Side-chain substitutions in a minibinder for cofilin-2

The target is cofilin-2: MASGVTVNDEVIKVFNDMKVRKSSTQEEIKKRKKAVLFCLSDDKRQIIVEEAKQILVGDIGDTVEDPYTSFVKLLPLNDCRYALYDATYETKESKKEDLVFIFWAPESAPLKSKMIYASSKDAIKKKFTGIKHEWQVNGLDDIKDRSTLGEKLGGSVVVSLEGKPL

The starting minibinder is: ELFFNVTDEQIQELIRQIAARLKSDEQYEEFMDFVREHYEAAGSNAGSRAARRRFFLIFRNVLLALQ

All structures and outcomes here are computed predictions, with nothing measured in a laboratory.

The first variant changes binder Glu30 to Ala, Leu64 to Ala, Ala65 to Ile and Leu66 to Phe. The original residues only graze the target, around Leu111, Lys114 and Gln136. Our model suggests that the set hinders recognition, so the starting sequence remains the working design. Ala30 now rests on target Lys112 and Ile65 on Lys114 and Ala118, while the backbone of Ala64 hydrogen-bonds to Gln136. These added contacts do not explain the decline.

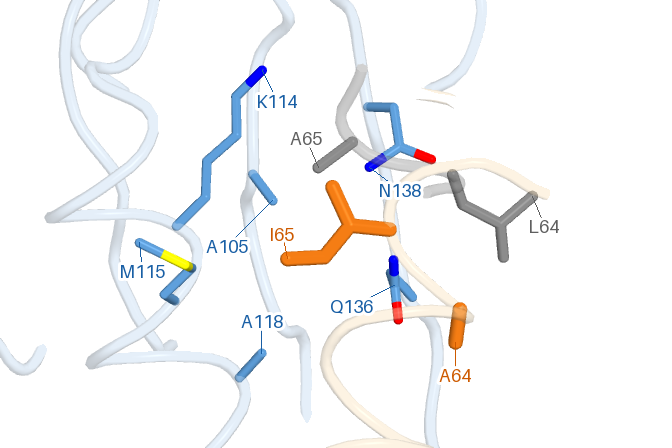
Ala65 to Ile and Leu64 to Ala near target Lys114, Ala118 and Gln136, with old side chains gray, new ones orange and target residues blue. In every panel, a dashed line is a polar contact in that particular model; the text follows the consensus of the predictions, so the two can differ.

Binder His38, in the second helix, lies against target Ala2 and Ser3 and hydrogen-bonds to the backbone of Ala2. The His38 to Gln variant is predicted to bind more avidly, and it becomes the working design. Gln38 only brushes target Ser3 and Ser119, but the backbone of binder Leu64 gains a hydrogen bond to target Asn138. Loosening the hold on the target's N-terminus may let the binder settle better elsewhere.

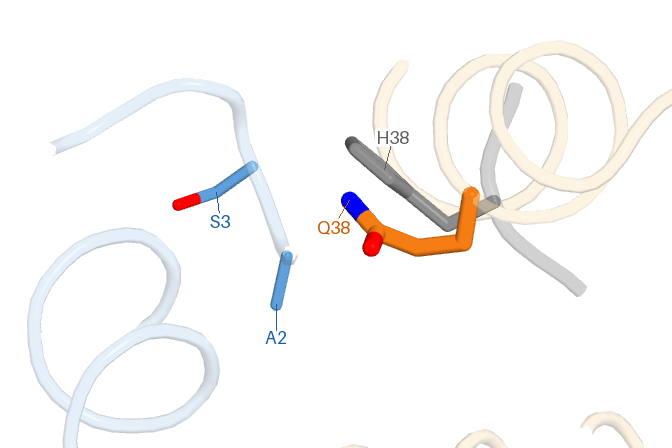
His38 to Gln beside target Ala2 and Ser3.

The next variant combines Gln27 to Pro, Ile58 to Gln, Ala65 to Leu and Gln67 to Ser. The first three residues sit against target Leu111, Ser119 and Lys114, respectively, and Gln67 skims Asn138. The computed outcome is strongly negative for binding, and the set is dropped. No reliable bound arrangement emerges. Proline may disturb the second helix and glutamine may spoil a nonpolar contact at position 58, but the effects cannot be separated.

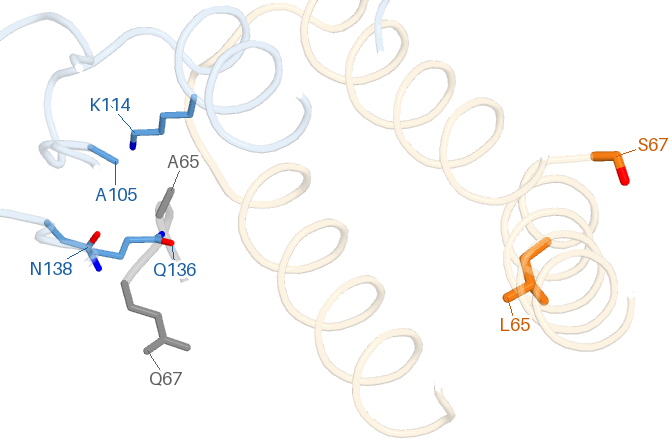
Ala65 to Leu and Gln67 to Ser, laid onto the earlier design's pose, near target Lys114, Gln136 and Asn138.

Another variant changes Phe31 to Leu, Phe34 to Val, Leu57 to Met and Leu66 to Phe. Both original phenylalanines press on target Met115, with Phe34 also reaching Ser119, while the leucines make only glancing contact. Our model suggests that this greatly hinders recognition, and the working design stands. The binder cannot be placed with confidence. Aromatic rings pair well with methionine, so smaller side chains may leave Met115 poorly covered, although the other two substitutions could contribute.

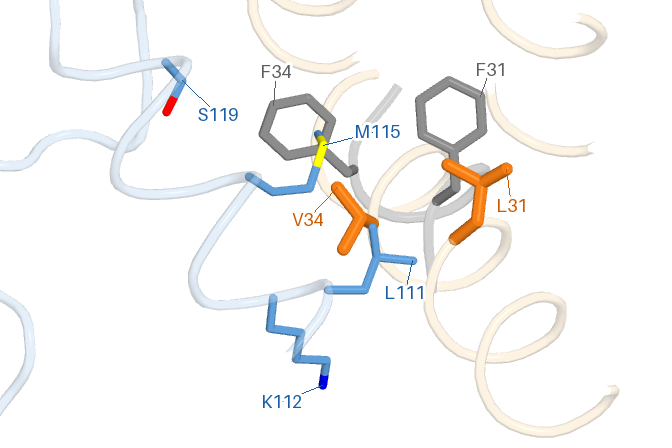
Phe34 to Val and Phe31 to Leu near target Leu111, Met115 and Ser119.

Gln27 to Arg, Glu30 to Thr, Arg54 to Ala and Leu64 to Ser come next. Gln27 rests on target Leu111, the Leu64 backbone bonds to Asn138, and the other two touch lightly. This variant is expected to bind less avidly and is set aside. Arg27 and Thr30 both meet target Leu111, Thr30 also meets Lys112, Ser64 hydrogen-bonds to Gln136 and Asn138, and binder Asn61 gains a bond to Lys121. The contacts offer no clear cause, though exposed hydrogen bonds often add little because they replace bonds to water.

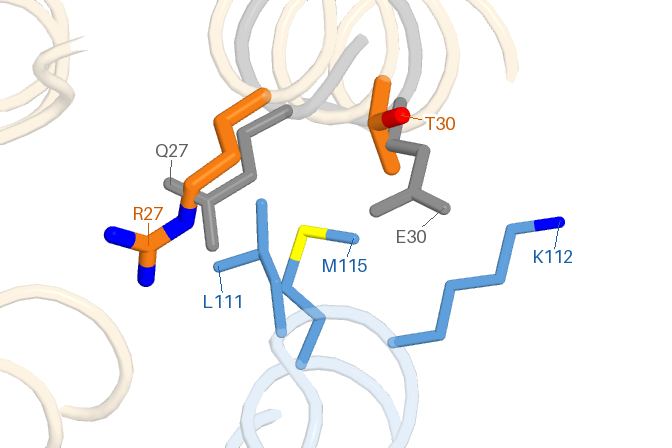
Glu30 to Thr and Gln27 to Arg near target Leu111, Lys112 and Met115.

Gln27 to Glu, made alone, puts a negative charge on a binder residue that leans on target Leu111. The computed outcome is flat for binding, and Gln27 stays. Glutamate keeps the same contact, probably because both side chains offer the leucine the same two methylene groups, whatever their polar tips.

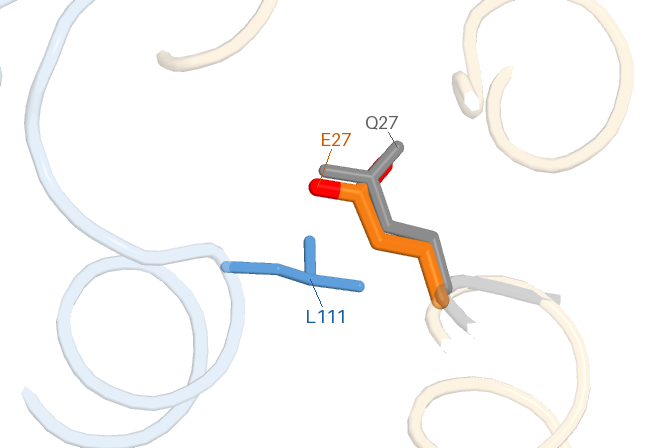
Gln27 to Glu beside target Leu111.

The following variant carries Gln27 to Gly, Phe34 to Ser, Ile58 to Met and Leu64 to Tyr. Between them, the original residues engage target Leu111, Met115, Ser119 and Asn138. Our model suggests that recognition suffers severely, and none of the changes is kept. The complex is too uncertain for new contacts to be read. Glycine may weaken the helix, and losing the Phe34 ring again accompanies a large decline, though neither change is isolated.

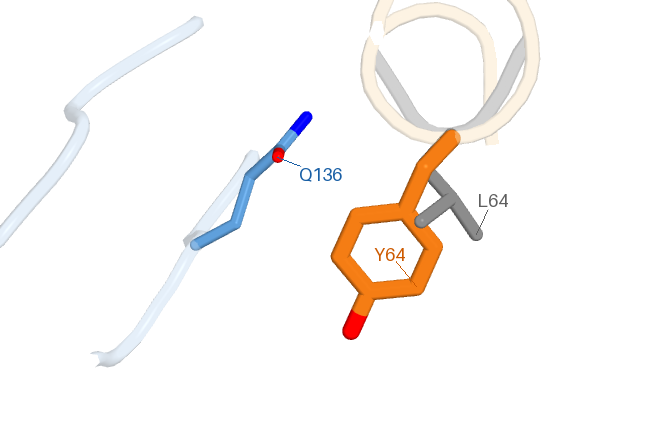
Leu64 to Tyr beside target Gln136.

Binder Ile58, in the third helix, lies against target Ser119. The Ile58 to Tyr variant is predicted to bind less avidly than the working design, so isoleucine remains. Tyrosine still meets Ser119 and also reaches target Ala2. Its larger ring may fit poorly where the binder and target helices approach each other.

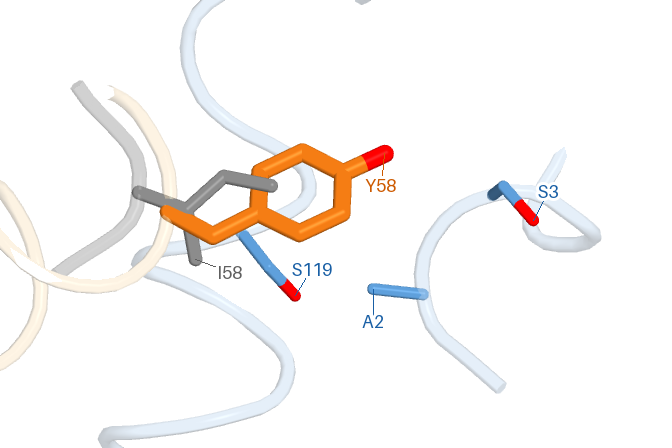
Ile58 to Tyr near target Ala2, Ser3 and Ser119.

Leu22 to Val shortens a binder loop residue that nestles against target Leu111. The computed effect on binding is neutral, and Leu22 is retained. Valine only just reaches Leu111, which suggests that a smaller nonpolar side chain can serve here without tight contact.

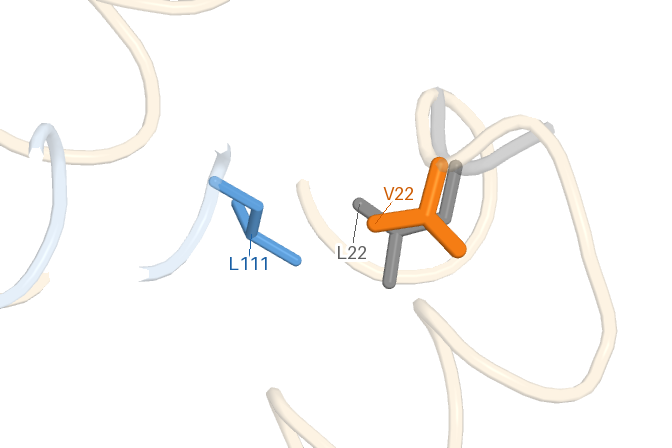
Leu22 to Val beside target Leu111.

The next variant joins Gln12 to Asp, Ile15 to Lys, Tyr28 to Arg and Leu64 to Asn. The first three positions, in the first and second helices, have no lasting contact with the target, while the Leu64 backbone bonds to target Asn138. Our model suggests that the combination enhances recognition, and all four substitutions enter the working design. Asn64 keeps the backbone bond and the others remain out of contact, so these contacts do not account for the gain. An effect on the binder's fold or charge distribution is possible.

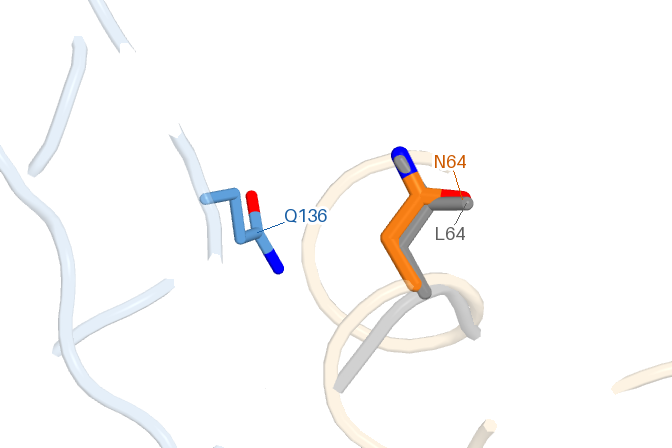
Leu64 to Asn beside target Gln136.

Two reversions, Arg28 to Tyr and Asn64 to Leu, are then combined with Val35 to Ala and Ala41 to Met. Arg28 and Val35 make no regular target contact, Ala41 grazes target Met1, and the Asn64 backbone bonds to Asn138. The variant is expected to bind less avidly and is not adopted. Met41 settles on target Ser3, and Leu64 preserves the backbone bond. The reversions may undo part of the previous gain, or alanine at position 35 may support the fold less well.

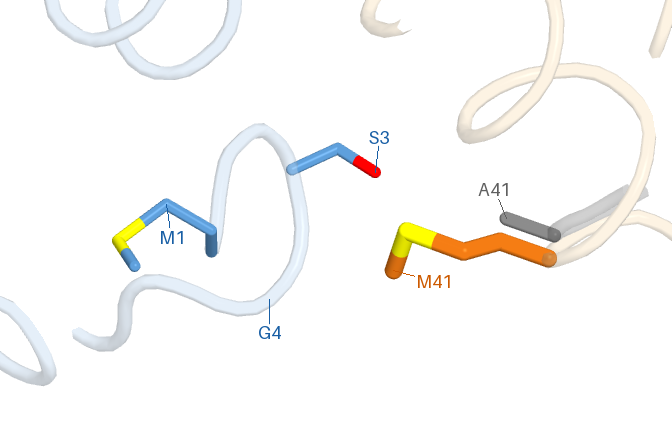
Ala41 to Met near target Met1, Ser3 and Gly4.

Another set comprises Gln27 to Glu, Ala41 to Leu, Ala50 to Pro and Arg54 to Gln. In the working design Gln27 meets target Leu111, Ala41 grazes Met1, Arg54 lies on Ala2, and Ala50 has no steady partner. Computed binding is essentially unchanged, and the working design stays. Glu27 and Gln54 keep those contacts, while Leu41 spreads over target Ala2, Ser3 and Gly4. Either that added contact is worth little or the other substitutions offset it.

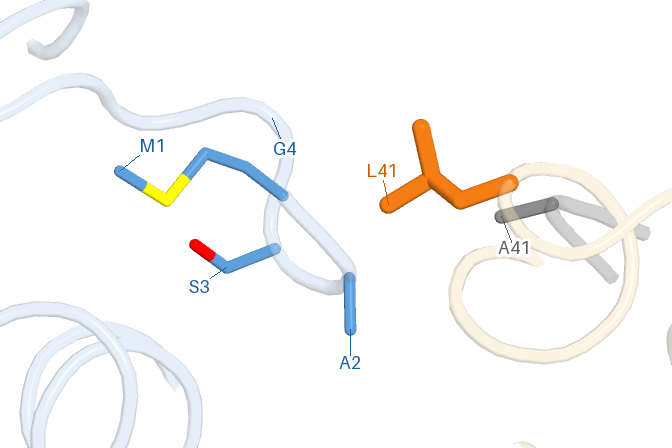
Ala41 to Leu, within the combined variant, near target Met1, Ala2, Ser3 and Gly4.

Ala41 to Leu is next made alone, again replacing the binder's light touch on target Met1. Our model suggests that it has no appreciable effect on recognition, and Ala41 remains. Leucine now rests on target Ser3. Chain ends are often mobile, which may be why extra contact with this region earns so little.

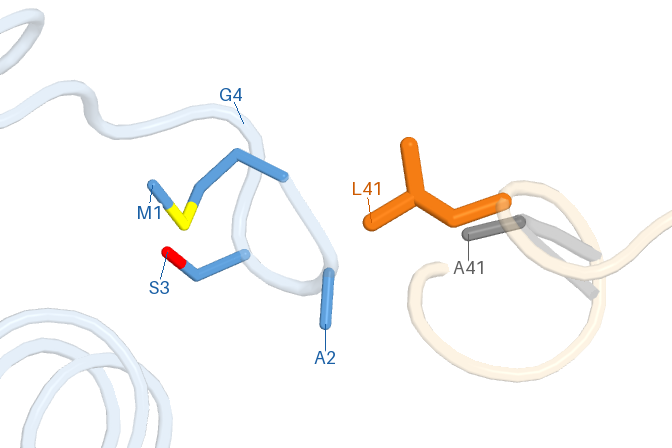
Ala41 to Leu alone, near target Met1, Ala2, Ser3 and Gly4.

Glu40 to Arg reverses a charge in the binder's second helix, at a position with no persistent target contact. The variant is predicted to bind about as well as the working design and is not carried forward. Arginine finds no target partner either, consistent with a side chain that faces solvent.

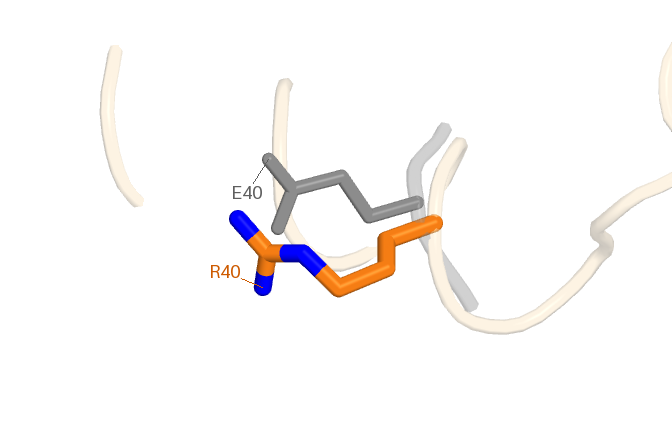
Glu40 to Arg, with no target residue close enough to be drawn.

Leu22 to Gly removes the binder loop side chain that lies against target Leu111. The computed outcome is sharply negative for binding, so leucine stays. Gly22 loses touch with the target, and distant contacts shift. Binder Ala65 moves from target Lys114 to Phe103, binder Leu66 closes on Leu111, and the backbone of binder Asn61 loses its bond to Gln136. Since valine is tolerated with little contact, the likelier cause is that glycine loosens the loop or the binder's own packing.

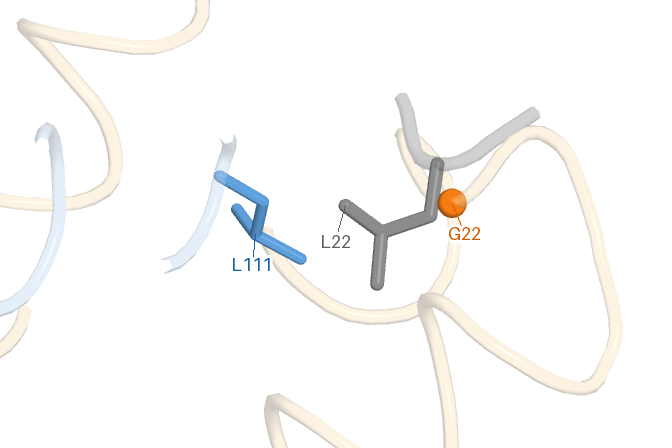
Leu22 to Gly beside target Leu111.

A further variant has Leu22 to Trp, Gln27 to Val, Glu37 to Ile and Arg54 to Val. Leu22 and Gln27 share target Leu111, Glu37 brushes Met1, and Arg54 rests on Ala2. Our model suggests that recognition is greatly impaired, and the set is discarded. No dependable complex is predicted. Tryptophan may be too bulky for the loop, and three new β-branched residues may destabilize the helices, but no single cause is established.

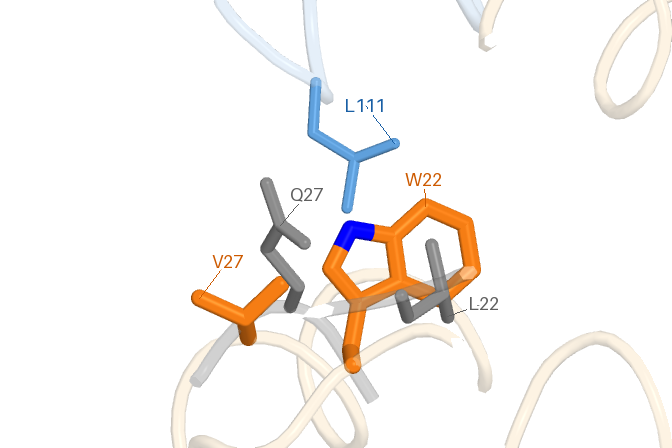
Leu22 to Trp and Gln27 to Val beside target Leu111.

Phe4 to Glu alters a loop residue near the binder's N-terminus that makes no sustained contact with the target. The variant is expected to bind about as well as the working design, and Phe4 is kept. Glutamate also stays clear, so this position seems to matter little for recognition.

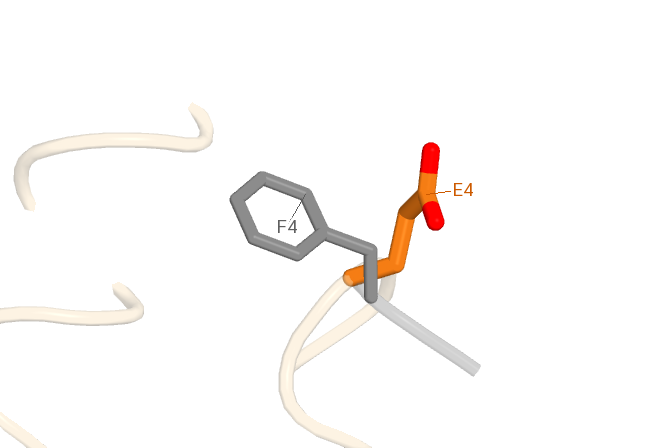
Phe4 to Glu, with no target residue near enough to be shown.

The best design overall carries Gln12 to Asp, Ile15 to Lys, Tyr28 to Arg, His38 to Gln and Leu64 to Asn. It is predicted to bind far better than the starting design, and its interface is modelled with confidence.

Its sequence is: ELFFNVTDEQIDELKRQIAARLKSDEQREEFMDFVREQYEAAGSNAGSRAARRRFFLIFRNVLNALQ

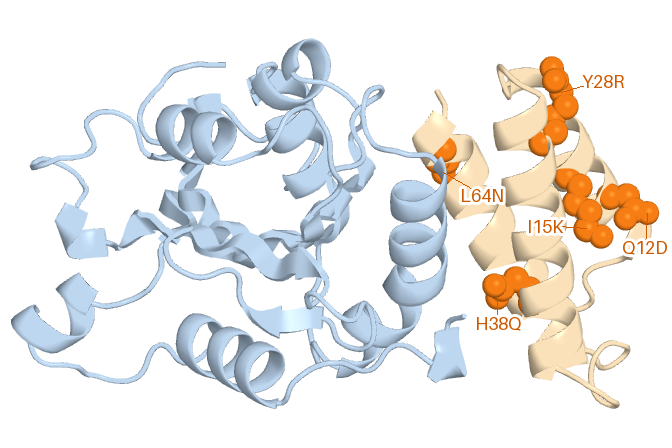
The whole final complex, with the target pale blue, the binder pale orange and side chains that differ from the start as orange spheres.

The predictions favor a binder that covers the target's helical surface from Leu111 to Ser119 with largely nonpolar contacts. Binder Phe31 and Phe34 place aromatic rings on target Met115, Val62 covers Met115 and Ala118, and Ile58 suits the spot beside Ser119 better than tyrosine does. Near target Leu111, binder position 22 accepts leucine or valine, and position 27 glutamine or glutamate. At the polar edge, binder Asn61 hydrogen-bonds to target Ala118, Lys121 and Gln136, the Asn64 backbone bonds to Asn138, and the small Ala65 fits against Lys114. Glutamine is preferred to histidine at binder position 38, while the polar residues at 12, 15, 28 and 64 are supported only as a group.

The predictions argue against glycine at binder position 22 and, less directly, against shrinking the two interface phenylalanines or putting poor helix formers at position 27. They show no benefit from extra contact with the target's N-terminus, and they favor preserving the nonpolar center and the fold beneath it over adding contacts around the rim.